Q: The target is the bacterial sulfur reduction protein DsrE: MKLAVILTKPPYGDVQAAEALRHSLGAVGDEIDLTMVLVDGGVLLSRKGQSQGETGYTNLGETLKDVVDMGGEVFADKTSLKECGLDVDDLIEGVQVVNGYDISERVRDADKTMIF

The starting minibinder is: QDPFSAAGYIEMIGFVIKRIKKAIEEYKKSSSKDKEELKNLIERAIRIIIRYAKNAIELLKAQ

In silico complex, binder last:
Amino acid sequence: MKLAVILTKPPYGDVQAAEALRHSLGAVGDEIDLTMVLVDGGVLLSRKGQSQGETGYTNLGETLKDVVDMGGEVFADKTSLKECGLDVDDLIEGVQVVNGYDISERVRDADKTMIF
Amino acid sequence: QDPFSAAGYIEMIGFVIKRIKKAIEEYKKSSSKDKEELKNLIERAIRIIIRYAKNAIELLKAQ
């Protein structure tokens, strides 16, 4: 099975990023073929150096790294990164930068898609 | 605040344990070259569980 998890919202001010991560971890745990896609404000989740003690947003970047470390694929939209002022060197290691064509191909190829 | 609850961290520990169980099965069947990568994955996964458990404990203390 192939699952696409698309995050559109930034990792602060609501629970969308946390829910996207929870579903992504579940997929990797079940050895479901995971494609996690970060677009719009969601690309901010991939910015390295976000850990800040006990704040709720501290753990989300670490959790994204956990998804990568357990074999999940994570893609960040190139246009969205530019719009947020992020360069490839600003991203958590293992996050792959892709364009809209690559995203649409991977999402079309998924058996299920979840959007956050 | 942490956007995950203590129960959320415990659920995520369950997901990581599932991945470890599969990695152990792969390890038993794998070549010597693949065994090293599987050991590293298992170690990383155990460290993730420890971190999630610590986070869950901190959230329970804050209640």
């Amino acid at each position: 099975m192939k699952l696409a998890v698309i995050l559109t919202k930034p990792p602060y001010g609501d629970v969308q990023a946390a829910e996207a991560l929870r579903h992504s971890l579940g997929a990797v745990g079940d050895e479901i073929d995971l494609t996690m896609v970060l677009v719009d404000g969601g690309v901010l989740l991939s910015r390295k150096g976000q850990s800040q003690g006990e704040t709720g947003y501290t753990n989300l970047g670490e959790t994204l790294k956990d998804v990568v470390d357990m074999g999940g694929e994570v893609f960040a939209d190139k246009t969205s990164l530019k719009e947020c002022g992020l360069d490839v060197d600003d991203l958590i290691e293992g996050v792959q930068v892709v364009n809209g064509y690559d995203i649409s191909e991977r999402v079309r190829d998924a058996d299920k898609t979840m959007i956050f | 605040q942490d956007p995950f609850s203590a129960a959320g961290y415990i659920e995520m520990i369950g997901f990581v344990i599932k991945r470890i169980k599969k990695a152990i099965e792969e390890y038993k069947k794998s070549s010597s070259k693949d065994k090293e990568e599987l050991k590293n994955l298992i170690e990383r996964a155990i460290r993730i569980i420890i971190r999630y458990a610590k986070n869950a404990i901190e959230l329970l203390k804050a209640q």

A: All structures and effects on binding discussed here are computed, not measured.

Q: The first variant makes F4N and E26D in the binder. F4, in a loop, rests against target A18, L60 and T63, while E26 has no lasting contact. What happens?

A: Predicted binding is weaker. N4 only grazes target Y57 and T58, the binder shifts, and its P3 leaves target L60. A small polar amide probably cannot cover this largely nonpolar patch, though E26D may contribute. The starting design remains the parent, the best so far on which each variant is built.

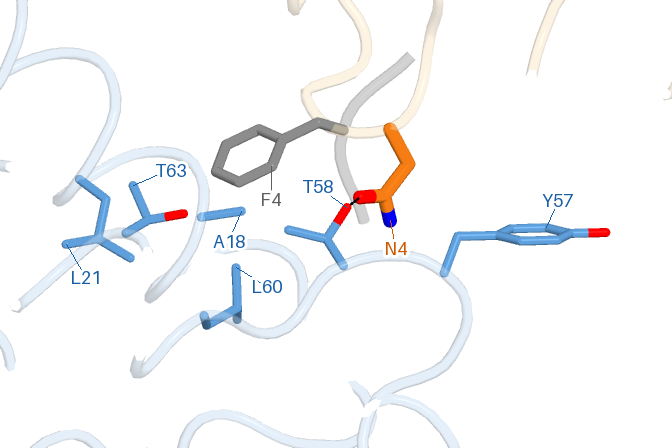
F4N is shown with the old side chain in gray, the new one in orange, and target residues including A18, L60 and T63 in blue. In every panel, a dashed line is a polar contact in that particular model; the text goes by what most predictions agree on, which may be fewer bonds.

Q: What about Q1Y with K18I? Q1 brushes target G56 and Y57, and K18, in helix 1, lies against target G29 and forms a salt bridge with D30.

A: The modelled interaction gets much weaker, so neither is kept. I18 still meets target G29 but has no charge to pair with D30, a plausible cost. The loop contacts change too: binder Y1 and P3 now touch target R22, and P3 loses target L60.

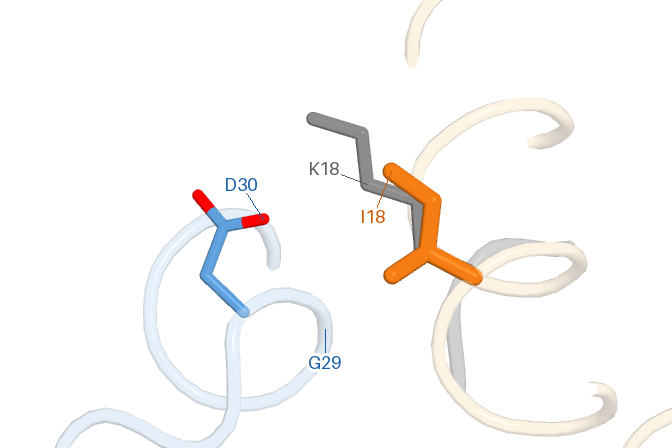
K18I is shown beside target G29 and D30.

Q: R19, in helix 1, leans on target M70 and hydrogen-bonds to its backbone. How does R19M fare?

A: It is expected to reduce affinity, and R19 stays. Methionine preserves the contact with target M70, but its side chain cannot donate a hydrogen bond, which likely explains the loss. Binder R44 also gives up its bond to the backbone of target D69.

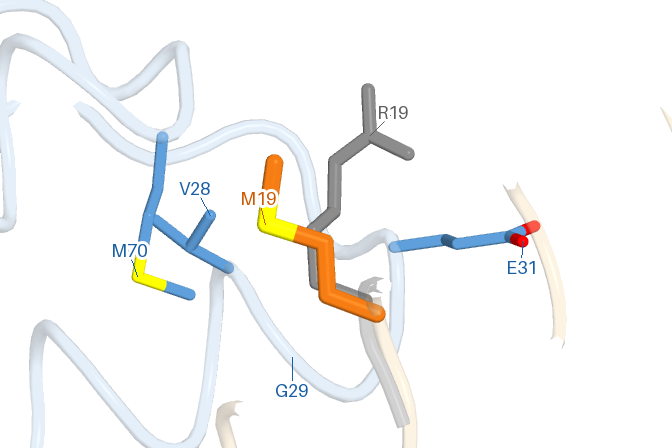
R19M appears with target V28, G29, E31 and M70.

Q: In the parent, R44 on helix 2 touches target D69 and makes that backbone bond. What does R44K do?

A: It is predicted to stabilize the complex, and this variant becomes the parent. K44 trades the backbone bond for a salt bridge with target D69, and binder L41 settles against target M70. The shorter lysine may place its charge better for meeting the carboxylate.

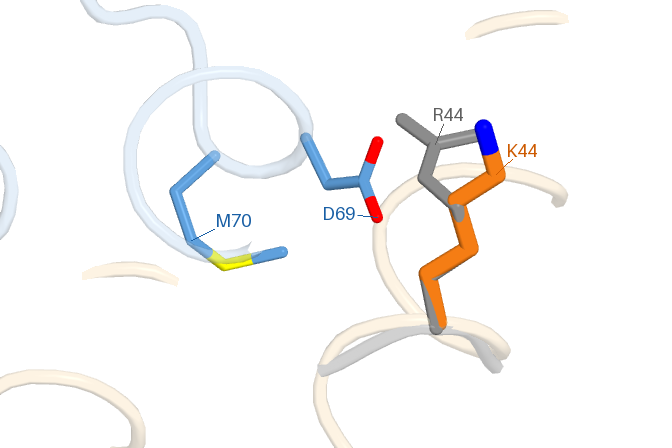
R44K is drawn with target D69 and M70.

Q: Next are E11W and M12I, in helix 1. E11 forms a salt bridge with target R22, and M12 sits against target L25.

A: Predicted binding is far weaker, and the pair is dropped. W11 finds no stable partner. I12 still touches target L25, but binder F15 no longer does. Both the lost charge pair and packing disturbed by a branched side chain could be responsible.

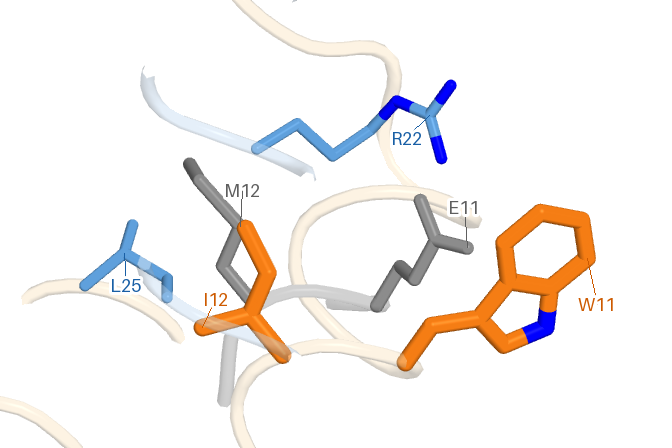
M12I and E11W are shown near target R22 and L25.

Q: And Q1N with A45G? Q1 skims target G56, while A45, in helix 2, contacts target M70.

A: The modelled interaction gets stronger, so both join K44 in the parent. N1 still skims target G56, and G45 hardly reaches M70. Elsewhere, binder M12, V16 and R51 gain contacts with target R22, L25 and E62, respectively. Removing a methyl group might let the helices sit more snugly, but neither mutation is tested alone.

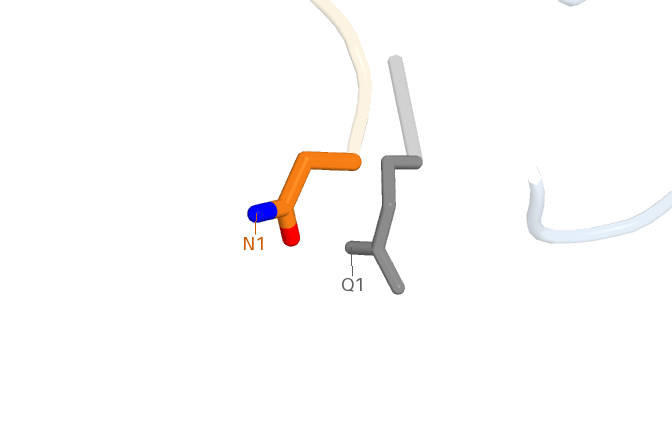
Q1N is shown with no target residue close enough to draw.

Q: What follows from E11F and F15I? E11 pairs with target R22, and F15, in helix 1, lies across target L25 and G26.

A: They are expected to reduce affinity sharply, leaving the parent unchanged. I15 keeps both neighbours, but F11 makes no steady contact, and binder M12 and V16 lose their recent gains. The missing salt bridge is again a suspect, and isoleucine may also fit less well over the target's glycine.

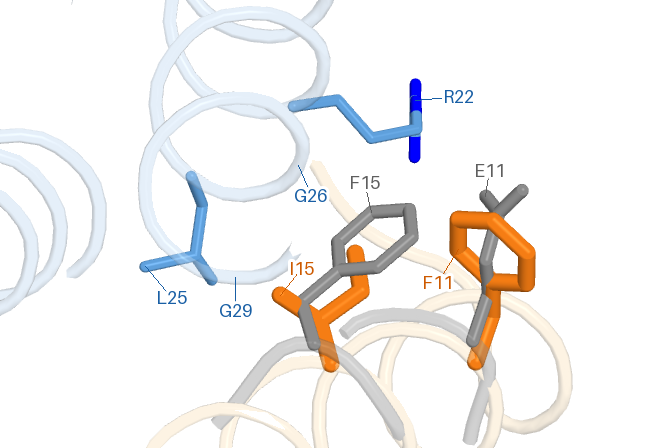
F15I and E11F appear with target R22, L25, G26 and G29.

Q: Suppose F4I is combined with R19A. F4 covers target A18, L60 and T63; R19 touches target V28 and M70 and bonds to the M70 backbone.

A: That is predicted to destabilize the complex greatly, and neither is retained. Of the ring's partners, I4 keeps only L60, while A19 is too short for close contact or the hydrogen bond. Both sites seem to need a side chain with more reach, though their shares cannot be separated.

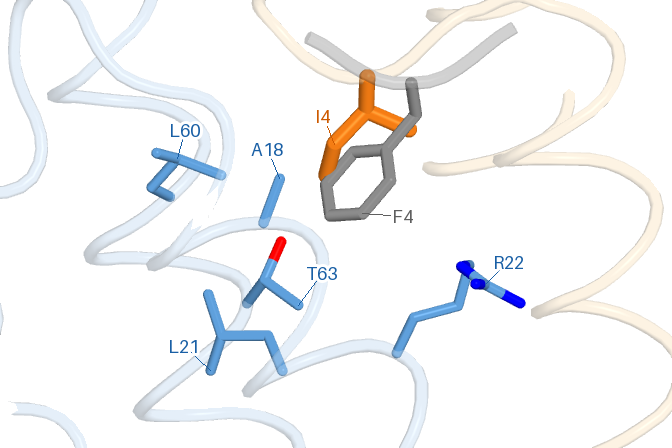
F4I is shown among target A18, L21, R22, L60 and T63.

Q: How about E11D and Y52H? E11 has its bridge to target R22, and Y52, in helix 2, contacts target L25 and D66, hydrogen-bonding to the latter.

A: The modelled interaction gets much weaker, so the parent stands. D11 keeps the charge but loses the bridge, presumably because it is one carbon shorter. H52 keeps the hydrogen bond but loses the tyrosine's packing. Similar chemistry may not suffice when size changes.

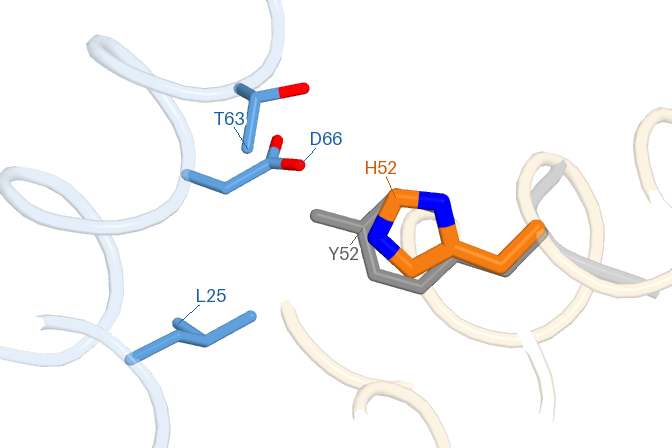
Y52H is drawn with target L25, T63 and D66.

Q: R51, also in helix 2, rests on target E62 and forms salt bridges with E62 and D66. What is the effect of R51P?

A: Predicted binding is weaker, and arginine stays. P51 has no lasting contact with the target. The mutation removes a positive charge facing two acidic side chains, and proline, which lacks a backbone NH, may strain the helix as well.

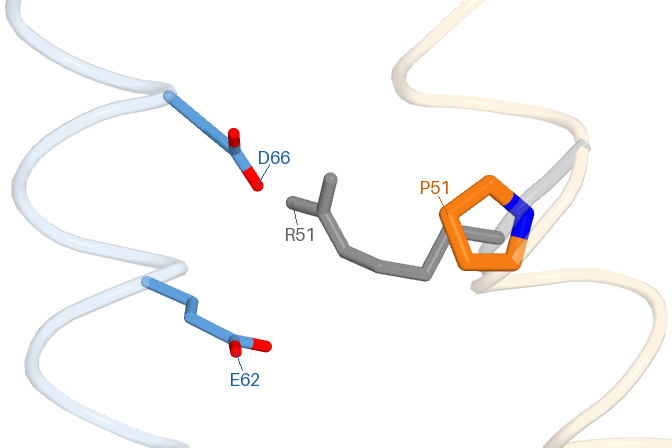
R51P appears beside target E62 and D66.

Q: Another variant carries F15Q and V16F. F15 spans target L25 and G26, and its neighbour V16 also meets L25.

A: A large drop in affinity is expected, and both are set aside. Q15 only brushes target G26 and G29, while F16 lies against V28 and G29. Neither now covers target L25, which suggests that nonpolar packing there matters and that bulk nearby does not replace it.

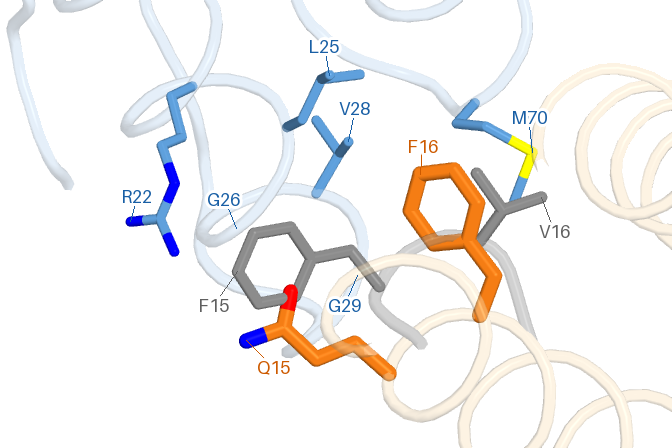
V16F and F15Q are shown with target residues including L25, G26, V28 and G29.

Q: What if F15T is paired with L41A? F15 again starts on target L25 and G26, and L41, in helix 2, on target M70.

A: Predicted binding is much weaker, so neither carries forward. T15 reaches only target L25, and A41 loses M70. Binder V16, K18 and R19 also shed contacts, and binder E26 comes near the like-charged target E31. Shrinking two hydrophobic side chains probably loosens the interface.

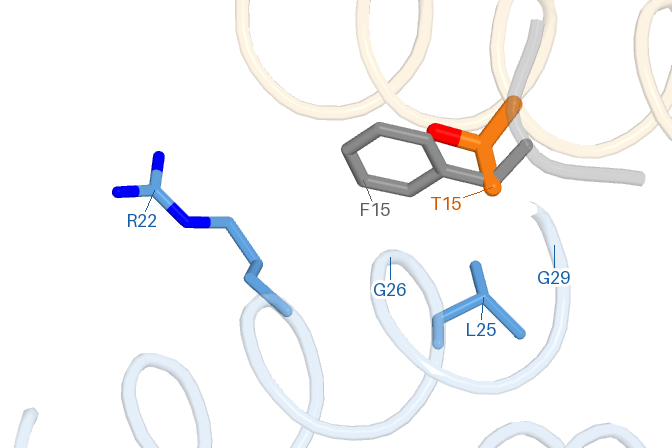
F15T is drawn near target R22, L25, G26 and G29.

Q: And F15M with K22Y? F15 has those same partners, and K22, further along helix 1, lies against target E31.

A: The modelled interaction is about unchanged, and the parent is kept. M15 touches both target L25 and G26, and Y22 stays against E31. Position 15 apparently can do without a ring if its side chain is long, flexible and nonpolar, although K22Y could be masking a difference.

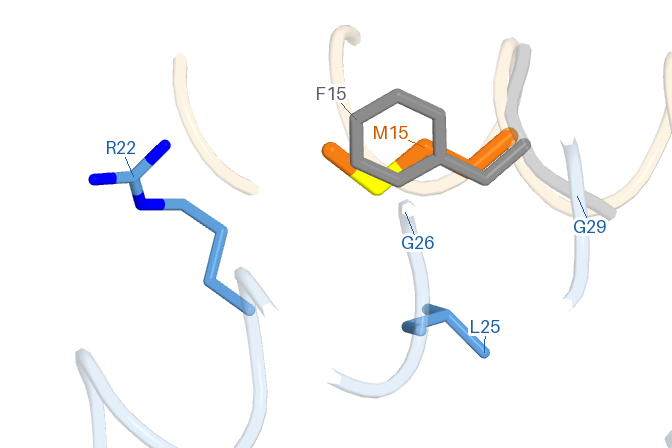
F15M appears with target R22, L25, G26 and G29.

Q: At the binder's N-terminus, N1 grazes target G56 and D2 has no steady partner. What do N1E and D2H do?

A: Expected affinity stays much the same, and they are not adopted. E1 lightly touches target G56 and N59, and H2 remains free. With so little contact, these positions seem to tolerate a change of charge.

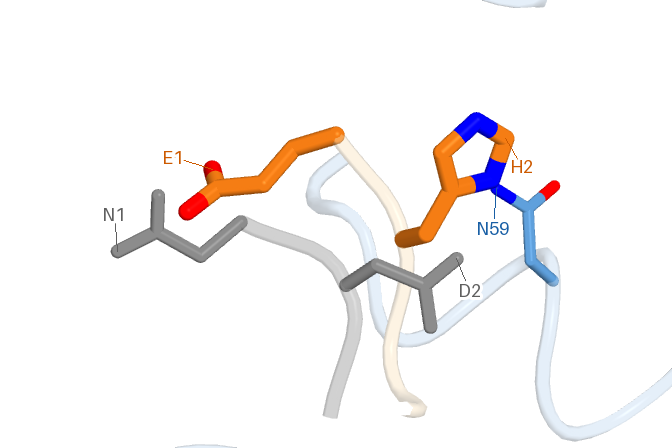
N1E and D2H are shown near target N59.

Q: E43, in helix 2, makes no regular contact with the target. Does E43K matter?

A: It is predicted neither to stabilize nor to destabilize the complex appreciably, so E43 remains. K43 also has no partner, probably why reversing the charge does little. Binder D2 gains a hydrogen bond to target N59 and binder P3 leaves target A18, with no evident net effect.

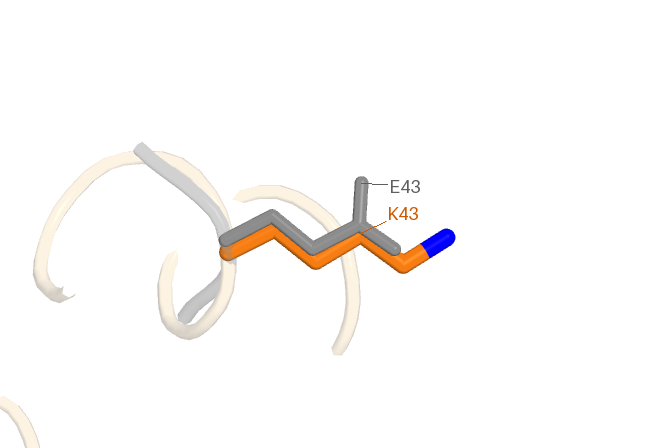
E43K is shown without target residues, as none is near enough.

Q: What about K22F alone, where the lysine lies against target E31?

A: Predicted binding holds about level, and the parent keeps K22. F22 rests on target E31 much as tyrosine did, suggesting that this position does not require a positive charge.

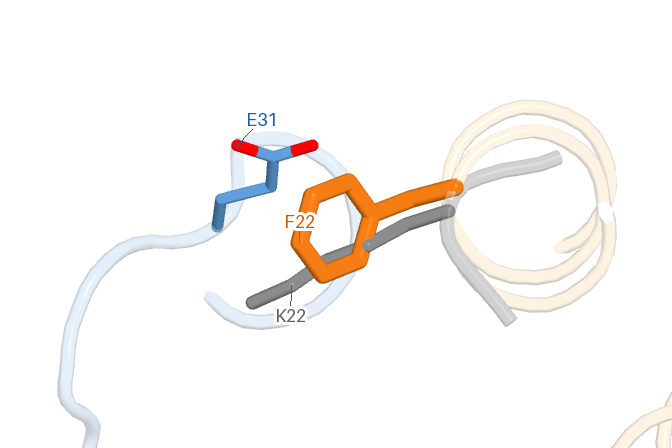
K22F is drawn beside target E31.

Q: How do D2L and K39I fare? Neither D2, in the loop, nor K39, in helix 2, touches the target consistently.

A: Together they are expected to enhance affinity, and the variant becomes the parent. L2 just brushes target N59, I39 has no steady partner, and binder P3 loses target A18. The contacts do not explain the gain.

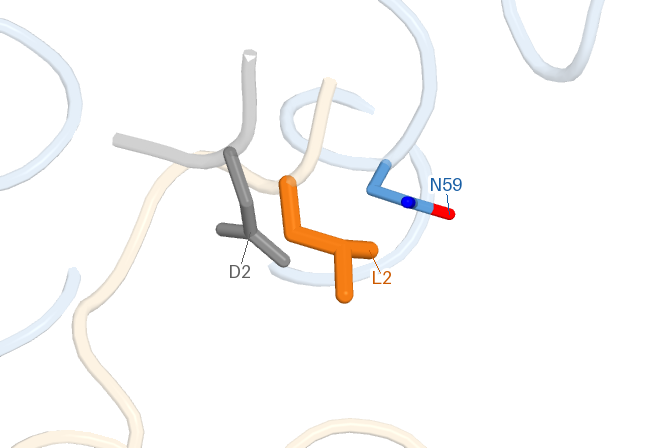
D2L appears near target N59.

Q: Which design ranks best overall?

A: The one carrying Q1N, D2L, K39I, R44K and A45G. Its interface is modelled with confidence, and its predicted binding is far stronger than that of the starting design. Its sequence is: NLPFSAAGYIEMIGFVIKRIKKAIEEYKKSSSKDKEELINLIEKGIRIIIRYAKNAIELLKAQ

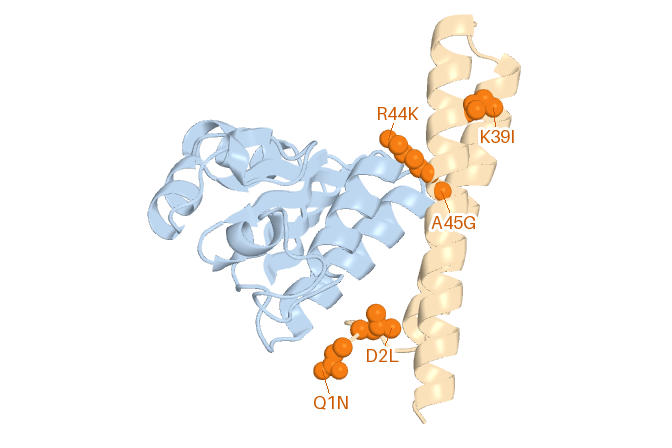
The whole final complex is shown with the target in pale blue, the binder in pale orange, and side chains that differ from the start as orange spheres.

Q: So what does this target want from a binder?

A: The predictions favor a nonpolar centre. Binder M12, F15, V16 and Y52 gather around target L25, binder L41 and I48 cover target M70, and the loop's P3 and F4 cover target A18, N59, L60 and T63. Position 15 appears to suit phenylalanine or methionine, position 4 a large ring, and position 52 a tyrosine that both packs and hydrogen-bonds.

Around that centre, they favor complementary charges with enough reach: binder E11 for target R22, K18 for target D30, K44 for target D69, and R51 for target E62 and D66. Binder R19 adds a hydrogen bond to the target's M70 backbone. Binder positions 1, 2, 22, 39 and 43 are more permissive.

The predictions disfavor methionine at binder position 19 and proline at 51, and prefer lysine to arginine at 44. They also argue against shortening or neutralizing E11, removing the charge of K18, and placing smaller polar or branched residues at 4 or 15, though those cautions rest on paired mutations.